# Fitting a helical minibinder to a Tox-GHH protein

A protein surface that mixes oily side chains with exposed backbone and charged groups poses an awkward problem: a binder has to cover the hydrocarbon without stranding polar atoms away from water. The target here, a Tox-GHH domain-containing protein from Bacillota, presents such a surface to a 73-residue minibinder.

Target sequence: MSKPRSGLFHGTIGDRAITSAEQIIAARTAGLDLHEHPITQKELSSKRMKQLSAKVVARTATKAEYQAIMWNKRFRTRRDTGINEFWKQERYRIITGQQTTRSWSPQQIADILNKHRPKFKGKTMAGHHAYSASRYPHLANRAEVIFPVTHTEHYKGWHGGNYRRSLPGRRIRSIIEF

Starting binder: SLEEMLEAAERTERALERTIRAYQAFHPKSMARPKSKKEEKIQEQAIKDLTNLWEMAAKASKLISMLEKAIAQ

Here is the predicted structure of the unmutated complex.
Amino acid sequence: MSKPRSGLFHGTIGDRAITSAEQIIAARTAGLDLHEHPITQKELSSKRMKQLSAKVVARTATKAEYQAIMWNKRFRTRRDTGINEFWKQERYRIITGQQTTRSWSPQQIADILNKHRPKFKGKTMAGHHAYSASRYPHLANRAEVIFPVTHTEHYKGWHGGNYRRSLPGRRIRSIIEF
Amino acid sequence: SLEEMLEAAERTERALERTIRAYQAFHPKSMARPKSKKEEKIQEQAIKDLTNLWEMAAKASKLISMLEKAIAQ
């Protein structure tokens, strides 16, 4: 019988027990303004962006339509900045041997270090905004509100269902696969 | 034997673990926020070296998993 594997490859980076995503996010965001922003902002759909961009090229866009395009670009930039900053910080936690935000396999660690998104069961993992960018635009670029999630965790936590169970629209408050 | 191969793969993984820990201890936590171009170059090399070490560890871990499955069958 082979002996159990040991060391940093068989658990979390570091030696502490795994905690829920909500607990980790709460600890990381404790110093932030967690009030909803008084101005509601919604991302433009891909279809609407395509329509407006065509009007700019044809020189038929209004000033307001042009401003909507520019706002949407700034919104997406802030959201992407938060996600990218999160992965940069996770990479540096790995470099320095600090406790990571999630347990990672050796391959996932190598992916993160190589500036690639880690995968779970063949699917690229995402950075989830625990405080939505539309309602919390002041937090959209903050790594502290980003938690790394699998596709299933994102779908279940956001859309209320396990896609295998076909329960659309039902909210599930917390789903952790690992 | 499969068991002998597994033991060898596990020894390799433990050696990589020791090397990674030594490398992390060599680079102070201040390297996460470099303050000069010299420190930036040191950080870039550390990322490359650790990436290579973790890639080797991933291959060892994959081999260990494959051997464990083969033994269990």

On the target, one helical stretch carries Y92, I94 and I95, another carries P106, I109, A110 and L113, and a loop supplies R5, L8 and F9. The binder meets them with two helices.

All structures and binding effects described here are computed predictions rather than measurements. Each trial makes one or more swaps in the running best binder, and only an improvement is carried forward.

## Near the target's N-terminal loop

The first trial, E10→T, leaves predicted binding about the same. Neither glutamate nor threonine at this helix 1 position keeps steady contact with the target. Binder E17 loses its hydrogen bond to the backbone of target L8 at no evident cost, and the starting design stays.

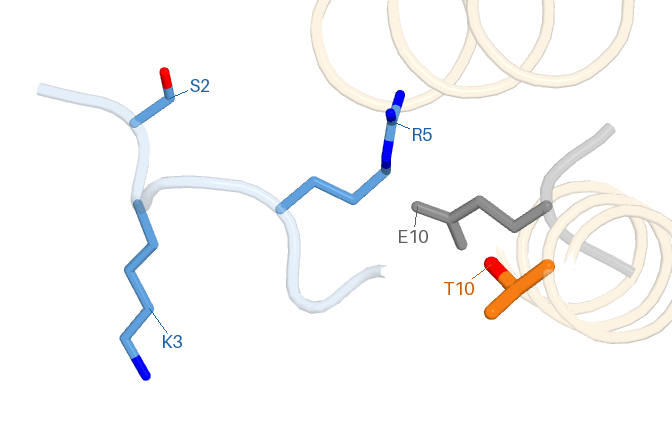
E10→T near target S2, K3 and R5, with the old side chain in gray, the new one in orange and target residues in blue. In every panel, a dashed line is a polar contact in that particular model; the text follows the consensus of the predictions, so the two can differ.

With W54→Y, on helix 2, the modelled interface improves. Tryptophan spans target L8, F9 and I13 as well as P106, I109, A110 and L113, while tyrosine keeps only the latter, helical group. Binder E17 also leaves target G7. Reduced contact does not explain a gain, though the smaller ring may sit more comfortably. Y54 is carried forward.

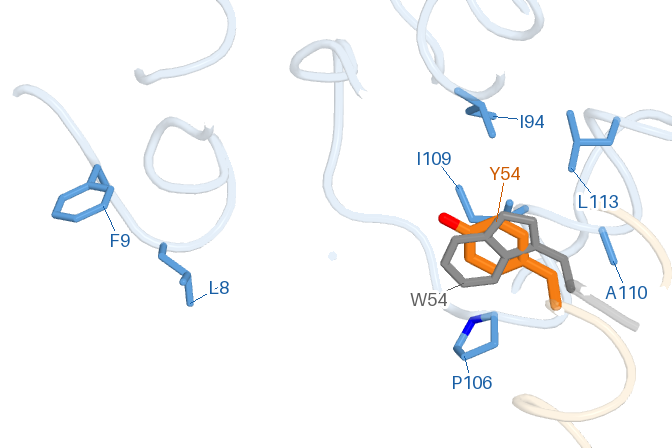
W54→Y among target L8, F9, P106, I109, A110 and L113.

## The hydrophobic patch around target I95 and L113

The combination Q24→H + K29→P + L50→D is predicted to bind far more weakly. Beforehand, binder Q24 hydrogen-bonds to the backbone of target I94, K29 grazes target T96 and Q98, and L50 brushes target I95 and L113. Afterwards, the binder cannot be placed reliably. A proline within a helix, a charge beside hydrocarbon and a disturbed hydrogen bond are all plausible causes that this trial cannot separate.

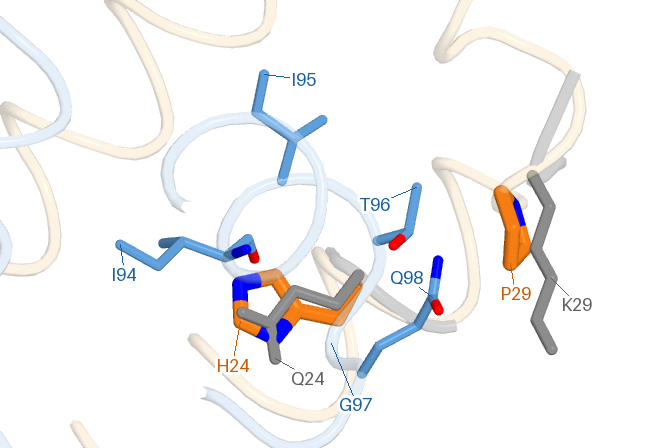
Q24→H + K29→P overlaid on the earlier design's pose, beside target residues I94 through Q98.

After L50→M, the modelled interface deteriorates. Like leucine, methionine makes only glancing contact with target I95 and L113, and it also skims target I94. The binder shifts, bringing its Y54 against that same I94. Branched leucine may suit the space better than a longer, more flexible chain, and L50 stays.

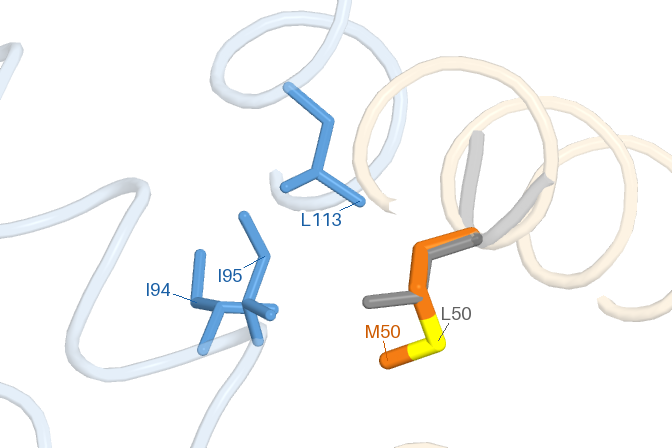
L50→M beside target I94, I95 and L113, with the old binder overlaid on the new pose.

Y54→K gives a binder predicted to bind much more weakly. The ring that covered target P106, I109, A110 and L113 is gone, and no dependable binding arrangement emerges. Lysine probably suffers from bringing a charge to a nonpolar patch without the broad face of tyrosine or tryptophan.

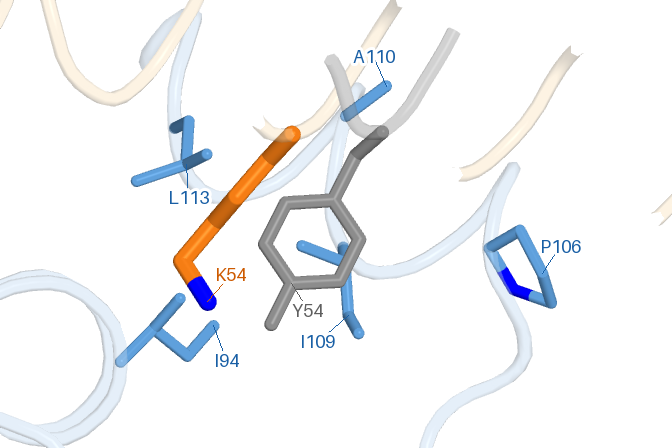
Y54→K with target I94, P106, I109, A110 and L113.

## The flanks at target Y92 and P106

A32→E makes little difference to the modelled interface and is not kept. Both side chains rest against target Y92, although the binder shifts and its E55 picks up target A110. The new carboxylate can presumably stay in water.

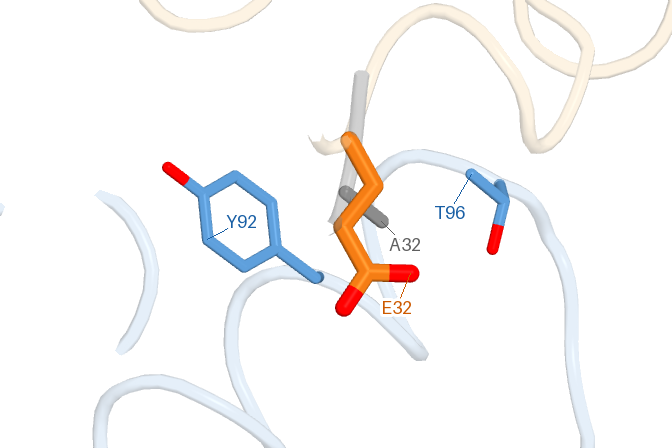
A32→E next to target Y92 and T96.

Under Q24→L + Y54→V + A58→Q, the modelled interface deteriorates sharply, leaving the binder's placement uncertain. Leucine cannot reproduce the side-chain hydrogen bond to target I94, valine has much less reach than tyrosine, and glutamine adds bulk where alanine fits against target P106 and Q107. Any of these could contribute.

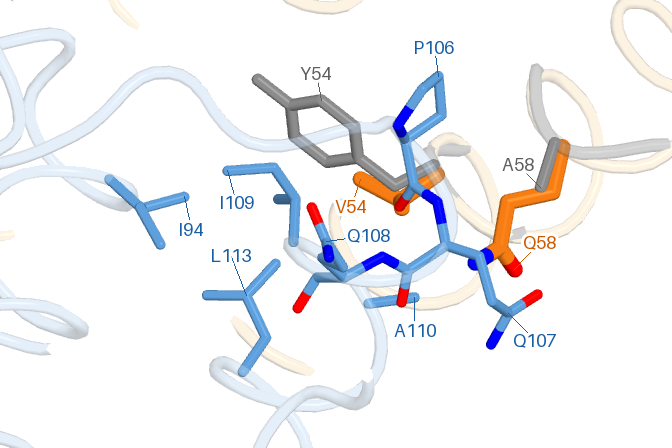
Y54→V + A58→Q overlaid on the earlier design's pose, with target residues including P106, Q107, I109, A110 and L113.

With S61→Q, the binder is predicted to bind more tightly. Serine, hydrogen-bonded to target R5 in the starting design, has no lasting partner in the running best. Glutamine reaches target P106, perhaps laying its methylene groups against the proline ring while its amide stays solvated. Q61 joins the running best.

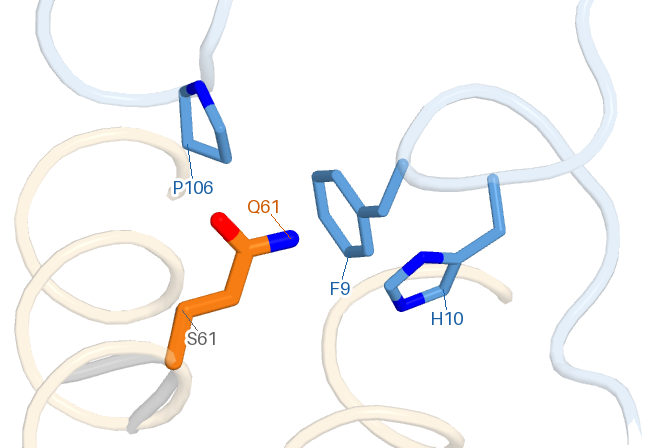
S61→Q near target F9, H10 and P106, with the old binder overlaid on the new pose.

## Helix 1 against target I94 to G97

P28→A improves the modelled interface and is kept. Alanine, like proline, only grazes target T96, but its surroundings change: binder Q24, H27 and M31 gain contact with target T96, I95 and Y92, respectively. Meanwhile, binder A32, I47 and T51 release target Y92, L113 and A110. Proline lacks the backbone NH that helices use for hydrogen bonding, so replacing it may let helix 1 settle more closely on the target.

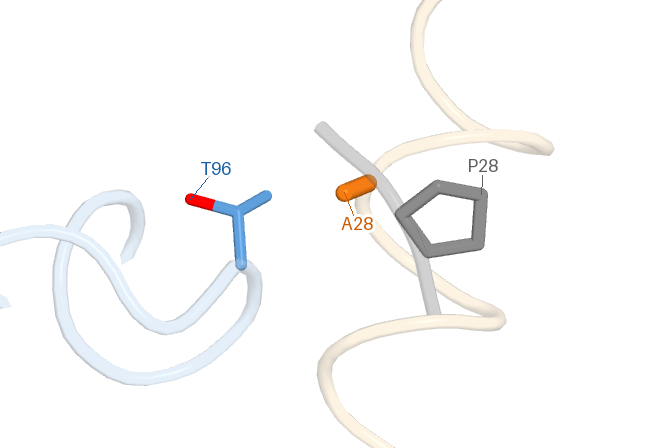
P28→A beside target T96.

Next comes Q24→N, which is predicted to bind more weakly. Glutamine bonds to the backbone of target I94 and lies against T96 and G97, whereas asparagine, one methylene shorter, merely brushes target I95. Binder H27 and L50 also lose target I95, and binder M31 loses target Y92. In this setting the shorter amide seems unable to reach its partner, so Q24 stays.

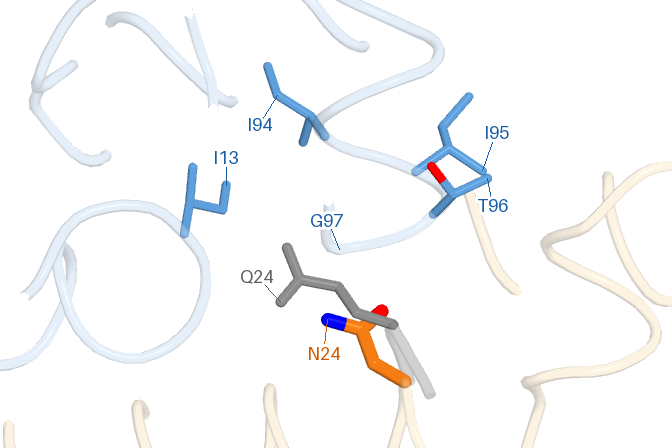
Q24→N with target I13, I94, I95, T96 and G97.

## The polar rim

E10→Q leaves the modelled interface essentially unchanged and is set aside. Like glutamate and threonine, glutamine finds no regular partner on the target, suggesting that charge matters little here.

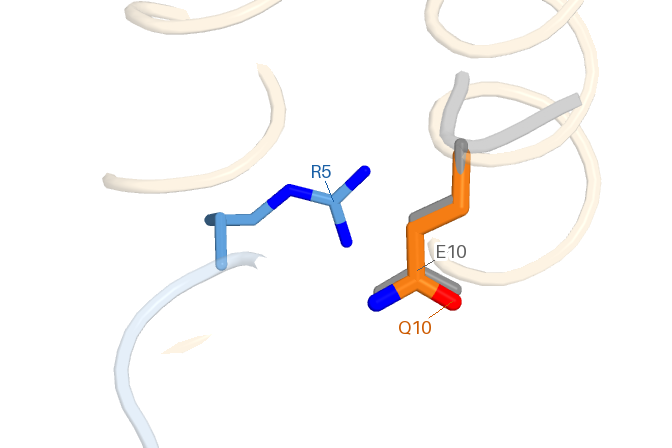
E10→Q near target R5.

Reversing a charge with E55→K has no clear effect on predicted binding. Lysine keeps the contact with target A110 but loses the hydrogen bond to target N114. Elsewhere, binder T51 gains target A110 and binder L50 slips off target I95. A hydrogen bond exposed to competing water may be worth little, and the running best stands.

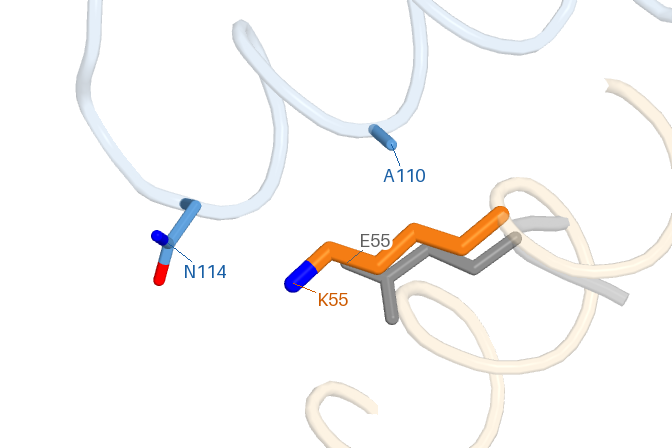
E55→K beside target A110 and N114.

For T51→Y, predicted binding holds level. Threonine touches target L113, while tyrosine also covers A110 and N114, and binder E55 loses its bond to target N114. The gain and loss may cancel, or both may be minor. T51 is retained.

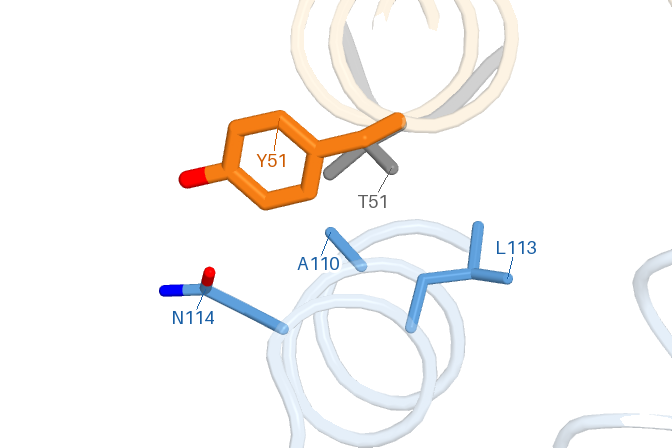
T51→Y with target A110, L113 and N114.

## Around target I95, T96 and A110

The trial E10→Q + Q24→N + H27→L is predicted to bind more tightly, and all three swaps carry forward. Binder position 10 still has no steady contact. N24 hydrogen-bonds to the backbone of both target I94 and I95, where glutamine bonded only to I94, and stays against target T96 and G97. Binder L27 takes over histidine's contact with target I95.

On their own, Q24→N was unfavorable and E10→Q neutral. Leucine may match the target's isoleucine better and bring the shorter amide within reach, but H27→L is never tested alone, so the credit belongs to the combination.

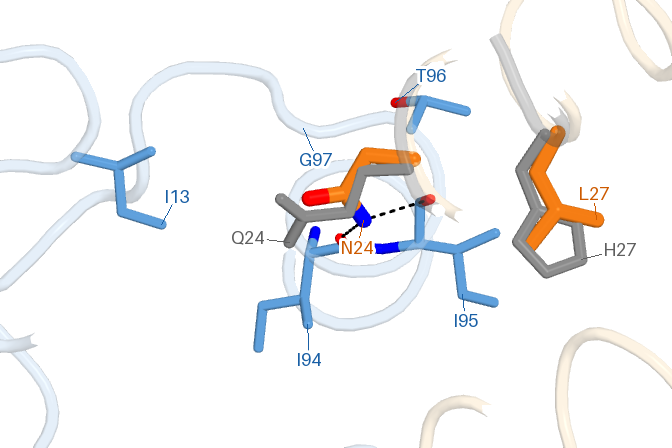
Q24→N + H27→L with target I13, I94, I95, T96 and G97.

On this new background, E55→K leaves the modelled interface much as it was. Either side chain leans on target A110, probably through its hydrocarbon stem, which would explain the indifference to charge. E55 stays.

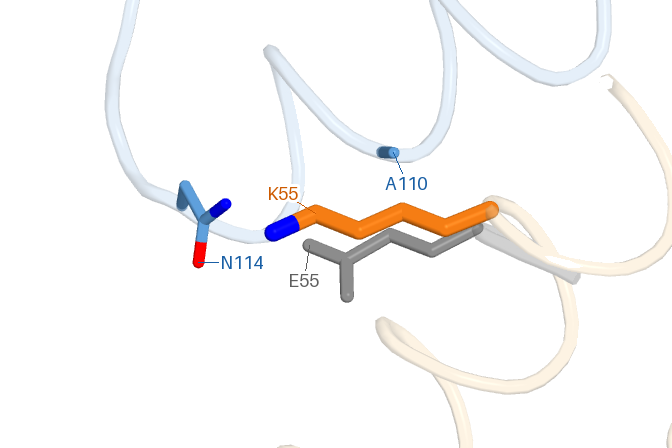
E55→K near target A110 and N114.

A28→S is predicted to bind about as tightly as the running best and is not adopted. Both small side chains sit against target T96, and the added hydroxyl brings no apparent benefit.

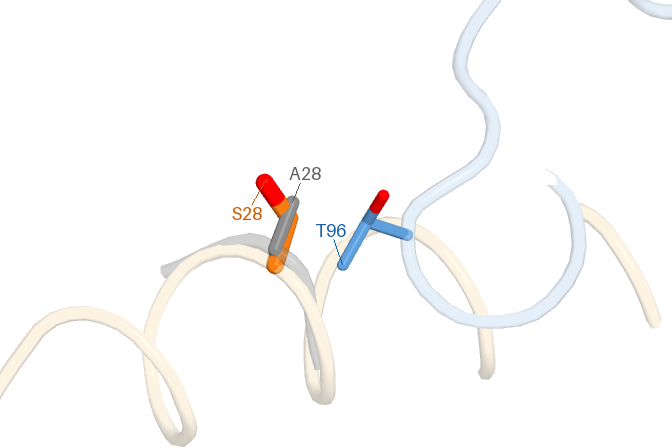
A28→S next to target T96.

## The interface as a whole

The overall best design carries E10→Q + Q24→N + H27→L + P28→A + W54→Y + S61→Q. It is predicted to bind far more tightly than the starting binder, with a confidently modelled interface.

Final binder: SLEEMLEAAQRTERALERTIRAYNAFLAKSMARPKSKKEEKIQEQAIKDLTNLYEMAAKAQKLISMLEKAIAQ

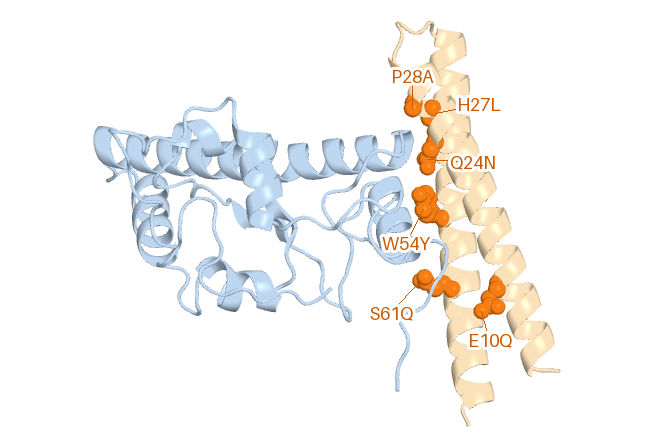
The final complex, with the target in pale blue, the binder in pale orange and side chains that differ from the start as orange spheres.

On binder helix 2, the predictions favor an aromatic ring at position 54, tyrosine over tryptophan, which in the final model covers target F9, P106, I109, A110 and L113. They prefer leucine to methionine at 50, against target I95 and L113, and glutamine to serine at 61, against target P106. Binder A57 and A58 also sit against that proline, though neither is tested alone.

On helix 1, they favor an amide at 24 that can reach the target's backbone around I94, with asparagine succeeding in the combination that puts leucine at 27. Position 28 suits a small residue such as alanine or serine, while positions 10, 32, 51 and 55 tolerate the alternatives tried.

The predictions argue against lysine at 54 and proline at 28. Less directly, because the evidence comes from combined swaps, they also discourage a charge at 50, proline at 29 and a small side chain at 54.